This site on the DUF7674 domain-containing protein of the Acinetobacter calcoaceticus/baumannii complex posed a problem of mixed chemistry. Leucines, isoleucines and phenylalanines lay beside polar loops and charged helix surfaces, so a binder had to cover greasy side chains without stranding polar groups.

Target sequence: MTNTEEFFERVLREIPELRNFYQDELNYWAPEKPPLTLFMSNFARELLTLNIDNELLIKILNLIELAISSSNDNLSNAVATGFLETLYFNFPKESKESFHSILGEKARDHIDRLASFYG

Starting nanobody (VHH): QVQLQESGGGLVQAGGSLRLSCAGSGRTNITFANAWFRQAPGKEREFVSSITWNGARTVYRDSVKGRFTIARDNAANAVYLQMNSLKPEDTAVYYCAAITLQQATIYWGQGTQVTVSS

Backbone model:
Amino acid sequence: MTNTEEFFERVLREIPELRNFYQDELNYWAPEKPPLTLFMSNFARELLTLNIDNELLIKILNLIELAISSSNDNLSNAVATGFLETLYFNFPKESKESFHSILGEKARDHIDRLASFYG
Amino acid sequence: QVQLQESGGGLVQAGGSLRLSCAGSGRTNITFANAWFRQAPGKEREFVSSITWNGARTVYRDSVKGRFTIARDNAANAVYLQMNSLKPEDTAVYYCAAITLQQATIYWGQGTQVTVSS
Repeated sequence: MTNTEEFFERVLREIPELRNFYQDELNYWAPEKPPLTLFMSNFARELLTLNIDNELLIKILNLIELAISSSNDNLSNAVATGFLETLYFNFPKESKESFHSILGEKARDHIDRLASFYG
Repeated sequence: QVQLQESGGGLVQAGGSLRLSCAGSGRTNITFANAWFRQAPGKEREFVSSITWNGARTVYRDSVKGRFTIARDNAANAVYLQMNSLKPEDTAVYYCAAITLQQATIYWGQGTQVTVSS
């Protein structure tokens, strides 16, 4: 995975229901690009509105892992701090351990560093 | 929607064992994890253990590691908590939970009482 546009397109391929939201965000900001972290965060919020099954969830978690493992810091940081953190912080306190447990190694490591910092 | 019913609670002496069961219904393909929580009188509800829907990962509260075992039976749509070497401080109402991605929602059972006497 090479850039943030590829991350969005791979998620949209798996979840076509997100296409209208994605296009609406691009149109609102055009001719500029949306601020990247905000775009990633809103994309995650939109994902949370959908009814996706566990098989599809695993595909999305694998894309997160691939993006966070990238040597492209713009991609890895935007997915980690925008997309992943938005998912994590939307879970109630009681659910956070369970969500943590389904993450890939890099994603979980990111959350562990964050949780350690805030206690 | 997900509906959960706990069973298997009761009164047991310290050092004894109990096995809790959580029967689920509804849409199990969207529940990515199941969990057990407990709440003692006057205390906040606390995490005990969780298991992923595919069984690949389990998590335990430190105070129950080595004594409690979570397991799932996908054919029965059920989750179990085997509790060994029980202590009076394990006394609580035990709740099972189902956790879904949509709206980051957690579904709760009604709870089953576990009482460990000294």

All structures and binding effects described here were computed, not measured. Numbering runs sequentially along each chain, without an antibody scheme. Each variant was built on, and compared with, the best design so far, called the working design.

## Variant 1: CDR1

Thr31Pro/Phe32Leu was predicted to weaken binding. The binder's Phe32 had lain against target Leu57, Phe91, Ser98, Phe99 and Ile102; leucine reached only Phe91 and Ile102, probably underfilling the space. Pro31 kept the backbone hydrogen bond to target Asn54, but binder Asn29 lost its bonds there, despite new ones forming nearby.

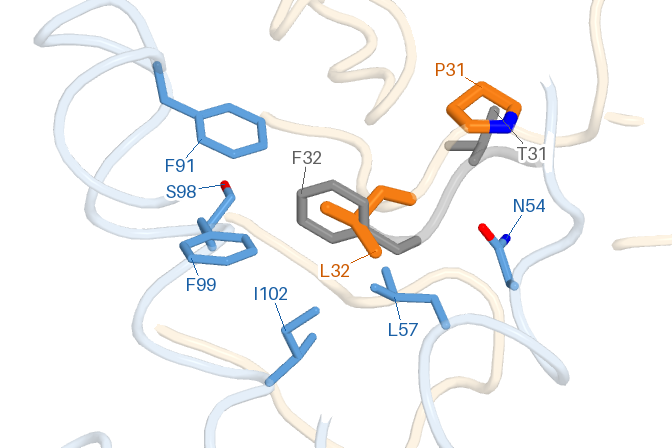
Thr31Pro/Phe32Leu near target Asn54, Leu57 and Phe91, with old side chains gray, new ones orange and target residues blue. Each close-up shows one of several predicted models, with close polar atoms joined by dashes; the text goes by what most predictions agree on, which may be fewer bonds.

## Variant 2: CDR1

Ile30Asp/Thr31Asp ranked far worse, and the complex could not be modelled reliably. The binder's Ile30 had rested on target Asp53, while the backbone of Thr31 bonded to target Asn54. Placing carboxylates beside Asp53 may have caused repulsion.

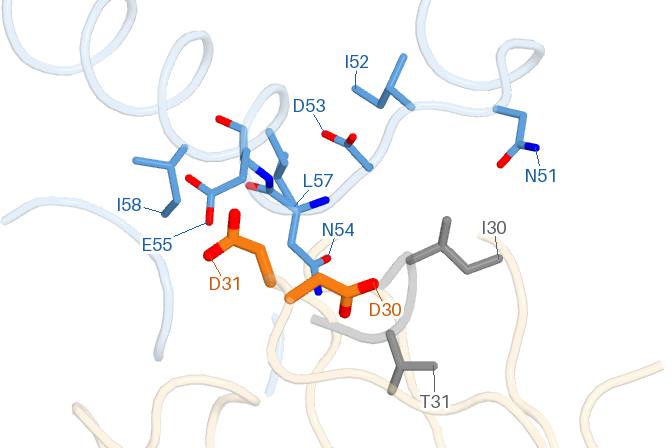
Ile30Asp/Thr31Asp overlaid on the earlier pose, near target Asp53, Asn54 and Glu55.

## Variant 3: CDR2 and CDR3

Trp53Met/Gln102Ile was expected to hurt greatly and gave no trustworthy pose. The binder's Trp53 had covered target Asn54 and Ile58, and its Gln102 had hydrogen-bonded to the backbone of target Thr49. Methionine offers less surface and isoleucine has no polar group, so either loss could have mattered.

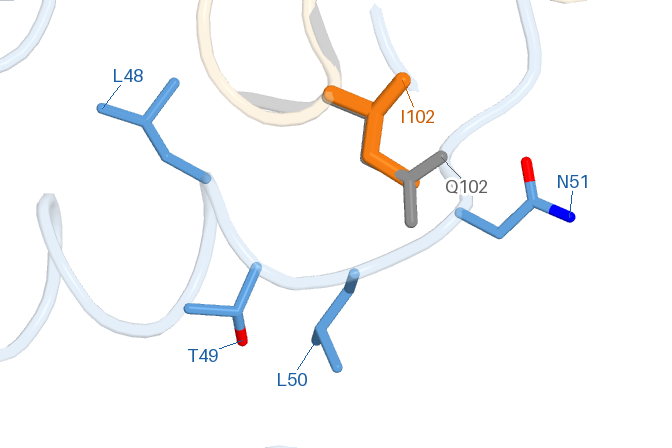
Gln102Ile beside target Thr49, Leu50 and Asn51.

## Variant 4: CDR3

Thr100Val/Leu101Phe was predicted to bind more tightly and became the working design. The binder's Leu101 had sat among target Leu47, Leu48, Ile52, Leu57 and Phe91. Phenylalanine kept these and also reached Leu87 and Phe99, suggesting a better-filled hydrophobic pocket. Binder position 100 only grazed Phe91 either way, although the two changes were not separated.

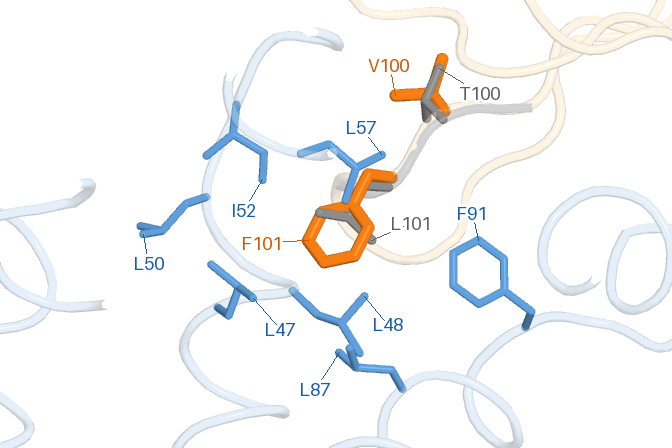
Thr100Val/Leu101Phe with target Leu47, Leu48, Ile52, Leu57, Leu87 and Phe91.

## Variant 5: CDR1 and CDR2

Ile30Thr/Thr52Lys ranked about the same and was not kept. Binder Thr30 settled against target Asp53, which isoleucine now only brushed. Lys52 retained threonine's contact with target Ile102 but not Ser101, and binder Phe32 lost target Ser98. These small shifts may have cancelled.

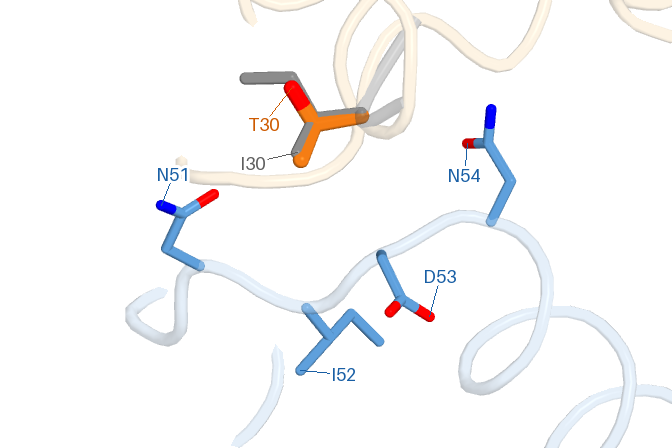
Ile30Thr near target Asn51, Asp53 and Asn54.

## Variant 6: CDR2 and CDR3

For Arg57Leu/Phe101Tyr, the predicted effect was strongly negative, with no dependable pose. Leucine could not reproduce the hydrogen bond from binder Arg57 to the backbone of target Ser101. Tyrosine would bring a hydroxyl into the greasy pocket, where burying it could be costly.

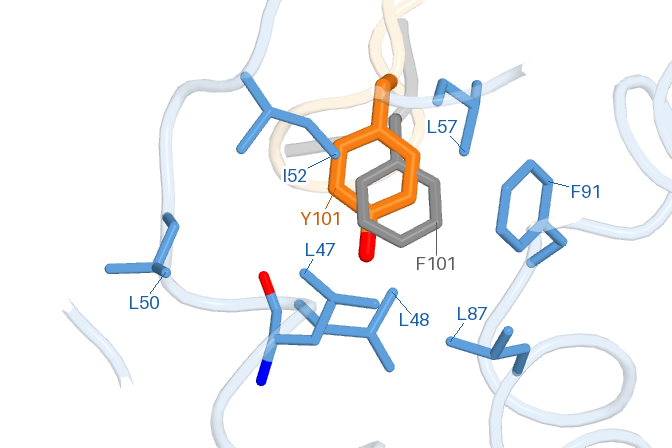
Phe101Tyr among target Leu47, Ile52, Leu57, Leu87 and Phe91.

## Variant 7: CDR2 and CDR3

Trp53Asn/Gln102Leu ranked worse. Binder Asn53 still met target Asn54 but no longer reached Ile58. Binder Leu102 lay against target Thr49, Leu50 and Asn51 as glutamine had, but without the hydrogen bond to Thr49, hinting that contact alone was not enough there.

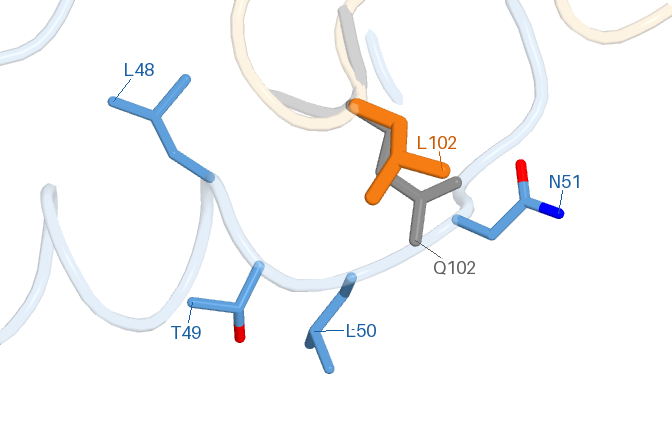
Gln102Leu beside target Thr49, Leu50 and Asn51.

## Variant 8: CDR3

Phe101Leu/Gln103Asn was predicted to bind more weakly. Returning binder position 101 to leucine gave up target Leu47, Leu87 and Phe99. Binder Asn103 preserved the main-chain hydrogen bond with target Leu48, so the emptier pocket was the likelier cause.

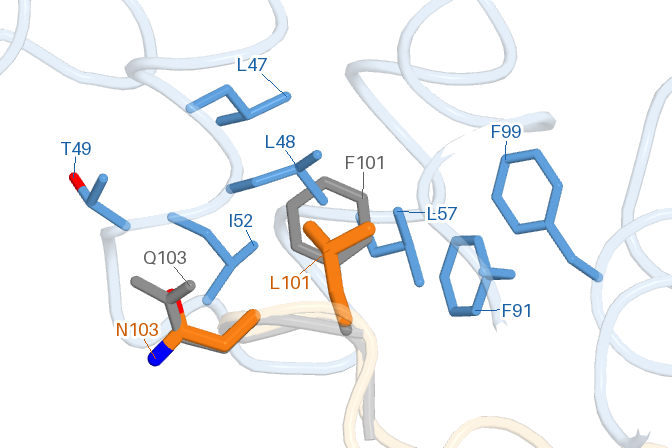
Phe101Leu/Gln103Asn with target Leu47, Leu48, Phe91 and Phe99.

## Variant 9: CDR2 and CDR3

Val59Tyr/Phe101Thr was expected to hurt substantially. Small, polar threonine touched only target Ile52 in the pocket that phenylalanine had filled, probably leaving much of it vacant. Binder position 59 also traded contact with target Glu97 for Ser101.

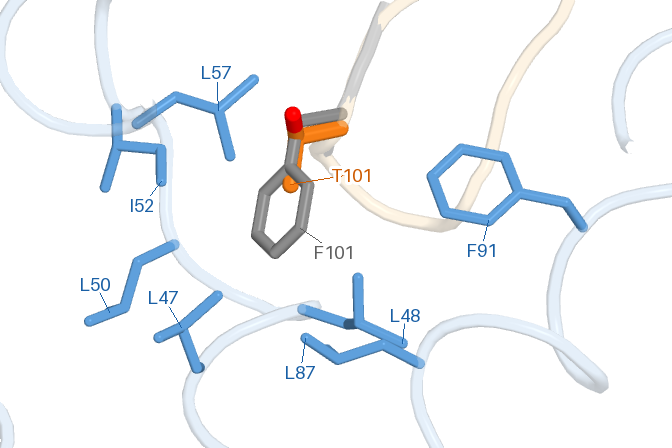
Phe101Thr among target Leu47, Ile52, Leu57, Leu87 and Phe91.

## Variant 10: CDR2 and CDR3

Arg57Leu/Phe101Val ranked far worse. Valine reached only target Leu57 and Phe91, suggesting that the pocket needed size as well as hydrophobicity. Binder Leu57 touched target Ile102 but lost arginine's bond to target Ser101. Moving a positive charge away from target Arg108 did not rescue the pair.

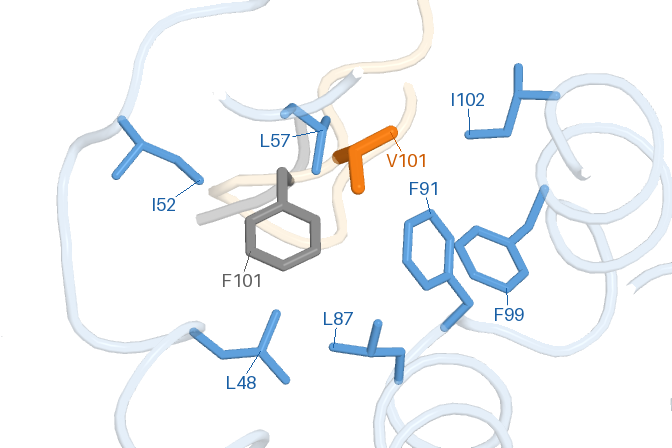
Phe101Val with target Leu57, Leu87, Phe91 and Phe99.

## Variant 11: CDR1 and CDR3

The predicted effect of Arg27Pro/Gln102His was positive, and both changes entered the working design. Binder His102 kept glutamine's hydrogen bond to the target Thr49 backbone and its contacts with Leu50 and Asn51. Binder Arg27 had by now only skimmed Asn51, and proline made no lasting contact, while binder Asn29 gained target Asp53. The contacts did not clearly explain the gain; stiffer residues may have helped.

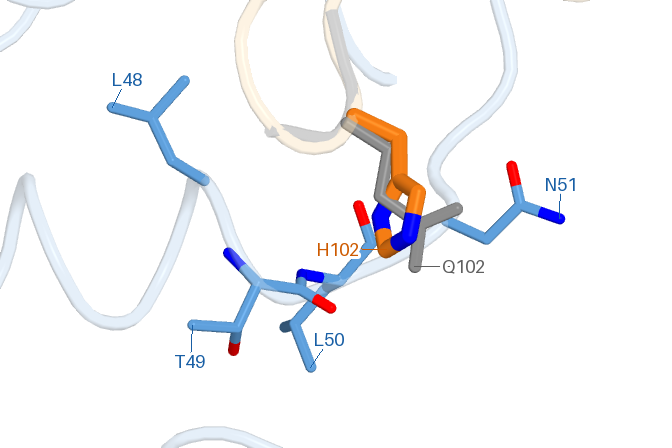
Gln102His beside target Thr49, Leu50 and Asn51.

## Variant 12: CDR1 and CDR2

Phe32Trp/Val59Met was predicted to weaken binding greatly. Tryptophan kept phenylalanine's hydrophobic partners but lost target Ser98, and binder Met59 stayed on target Glu97. Binder Ile99 lost target Phe91 and Ser98, and binder Thr52 lost target Ser101, as though the larger ring had nudged the surfaces apart. A salt bridge from binder Glu44 to target Lys93 did not compensate.

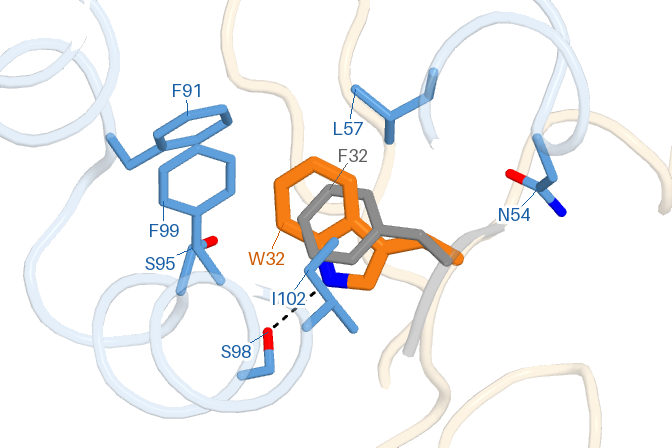
Phe32Trp with target Leu57, Phe91, Ser98, Phe99 and Ile102.

## Variant 13: CDR1

Phe32Gly/Ala33Ser ranked far worse, and the binder could not be placed with confidence. Binder Ala33 had made only marginal contact with target Ser98. Glycine removed the entire ring from the target's hydrophobic patch and could also have loosened the loop, making it the more plausible cause.

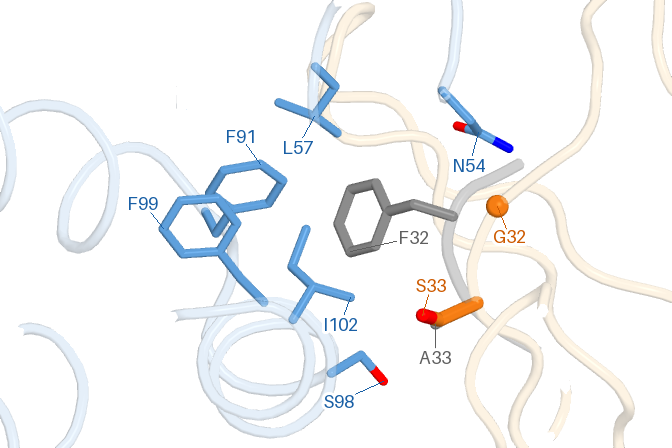
Phe32Gly/Ala33Ser overlaid on the earlier pose, near target Leu57, Phe91, Ser98 and Phe99.

## Variant 14: CDR3

Ile99Ser/Gln103Asn was predicted to strengthen binding and was carried forward. The binder's Ile99 had leaned on target Phe91, Ser95 and Ser98; serine replaced these contacts with a hydrogen bond to Ser95. A small hydroxyl may have better suited this serine-bearing helix face. Binder Asn103 kept the main-chain bond with target Leu48, and framework Phe47 regained target Glu97. Neither change was tested alone.

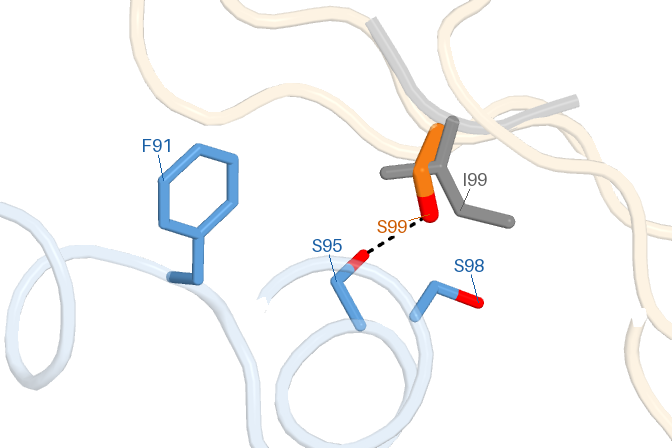
Ile99Ser near target Phe91, Ser95 and Ser98.

## Variant 15: CDR1 and CDR2

Thr31Tyr/Arg57Tyr was predicted to bind much more weakly. Binder Tyr31 retained the backbone bond to target Asn54. Binder Tyr57, however, lost arginine's hydrogen bond and scarcely reached target Ser101, which binder Thr52 also left. Arginine's long, flexible donor seemed hard to replace.

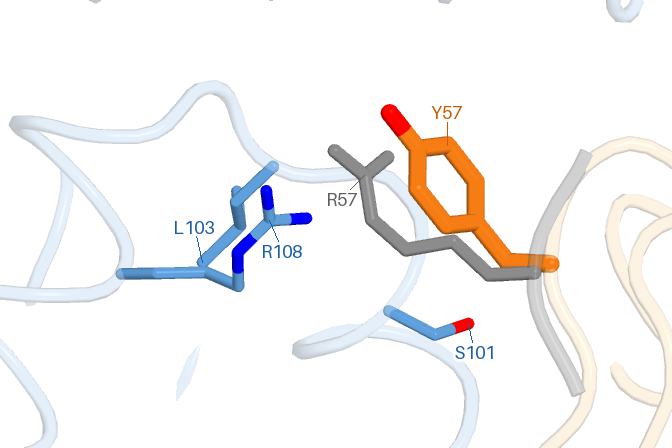
Arg57Tyr near target Ser101, Leu103 and Arg108.

## Variant 16: CDR1 and CDR3

Thr28Tyr/His102Leu was expected to hurt badly, leaving the pose uncertain. Leucine again removed the binder's hydrogen bond to the target Thr49 backbone. Binder Thr28 had only brushed target Asn54, but a bulky tyrosine there may have added to the damage.

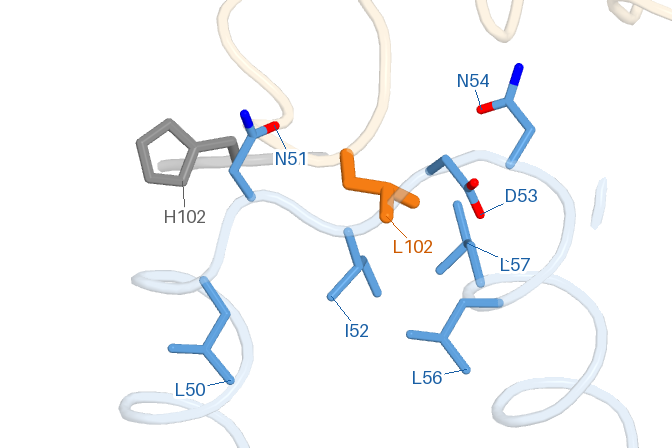
His102Leu overlaid on the earlier pose, with target Leu50, Asn51 and Ile52.

## Variant 17: CDR1 and CDR3

Thr31Pro/Val100Asn had a strongly negative predicted effect and produced no reliable complex. Proline had kept the backbone bond to target Asn54 in variant 1, though neighbouring bonds shifted, and binder Val100 had hardly met target Phe91. Direct contacts therefore explained little; altered loop shapes were a possibility.

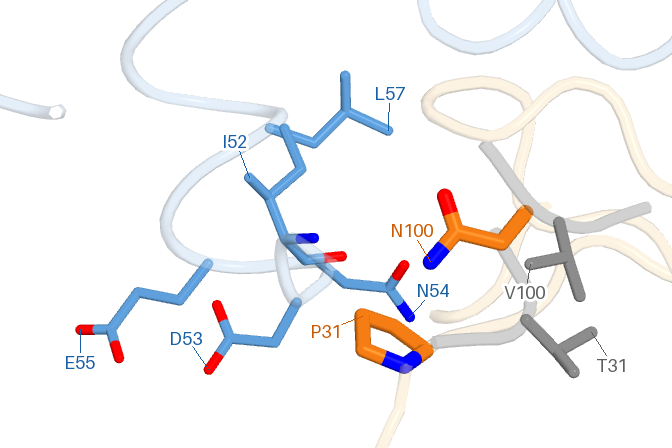
Thr31Pro/Val100Asn overlaid on the earlier pose, near target Asp53, Asn54 and Leu57.

## Variant 18: CDR3

Ser99Arg/Asn103Ser ranked far worse, with no credible pose. Arginine may have been too large for the spot where binder Ser99 bonded to target Ser95. Binder position 103 had held target Leu48 through its main chain, which serine could in principle still do.

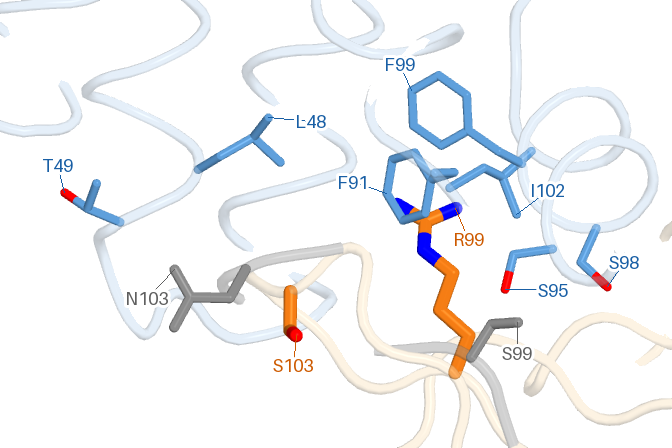
Ser99Arg/Asn103Ser overlaid on the earlier pose, with target Leu48, Phe91, Ser95 and Ser98.

## Variant 19: CDR3

His102Phe/Ile106Trp was predicted to weaken binding sharply, and its placement was unresolved. Phenylalanine kept a ring but lacked histidine's ability to bond to the target Thr49 backbone. Tryptophan may also have crowded target Pro92 and Glu94, where binder Ile106 had rested.

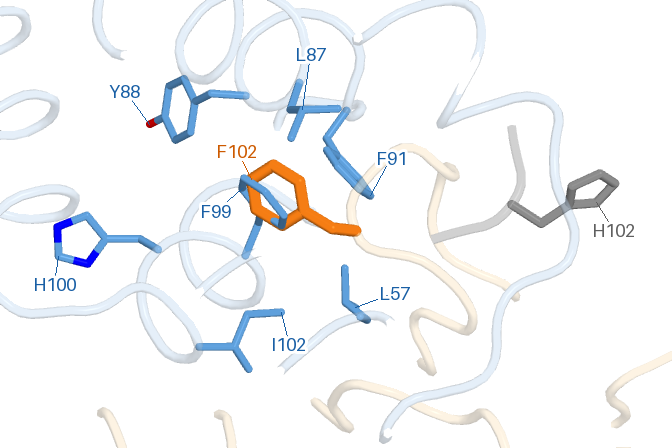
His102Phe overlaid on the earlier pose, with target Leu57, Leu87, Phe91 and Phe99.

## What the predictions favor

The best design overall was variant 14, carrying Arg27Pro/Ile99Ser/Thr100Val/Leu101Phe/Gln102His/Gln103Asn. It ranked far better than the starting nanobody, and its interface was modelled with confidence.

Final sequence: QVQLQESGGGLVQAGGSLRLSCAGSGPTNITFANAWFRQAPGKEREFVSSITWNGARTVYRDSVKGRFTIARDNAANAVYLQMNSLKPEDTAVYYCAASVFHNATIYWGQGTQVTVSS

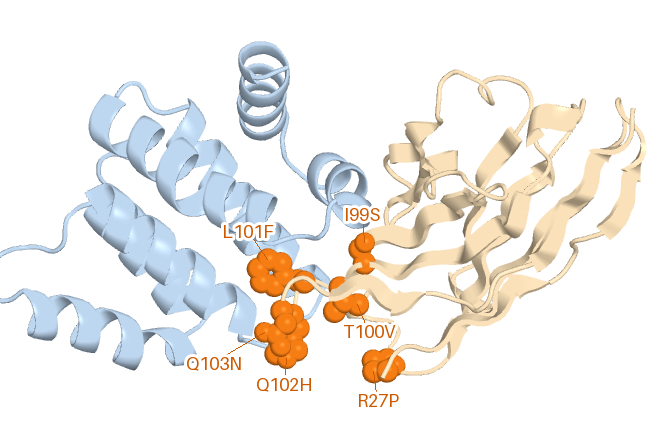
The final complex, with the target pale blue, the binder pale orange and side chains that differ from the start as orange spheres.

The predictions favored phenylalanines at binder positions 32 and 101, sharing target Leu57, Phe91 and Phe99, with Phe101 also reaching Leu47, Leu48, Ile52 and Leu87. Around this core they favored well-placed hydrogen bonds: histidine or glutamine at binder 102 for the target Thr49 backbone, arginine at 57 for the target Ser101 backbone, and a small serine at 99 for target Ser95. The binder's main chain held target Asn54 from positions 29 and 31, and Leu48 from 103. Binder Trp53 covered Asn54, while framework Phe37, Arg45, Phe47 and Trp108 met target Glu94 and Glu97.

Because changes came in pairs, individual assignments remain inferences. With that limit, the predictions argued against smaller, larger or more polar replacements for either core phenylalanine, and against nonpolar side chains at binder 102. They also disfavored removing the binder's Arg57 or Trp53, adding acids beside target Asp53, and placing a long charged side chain at binder 99.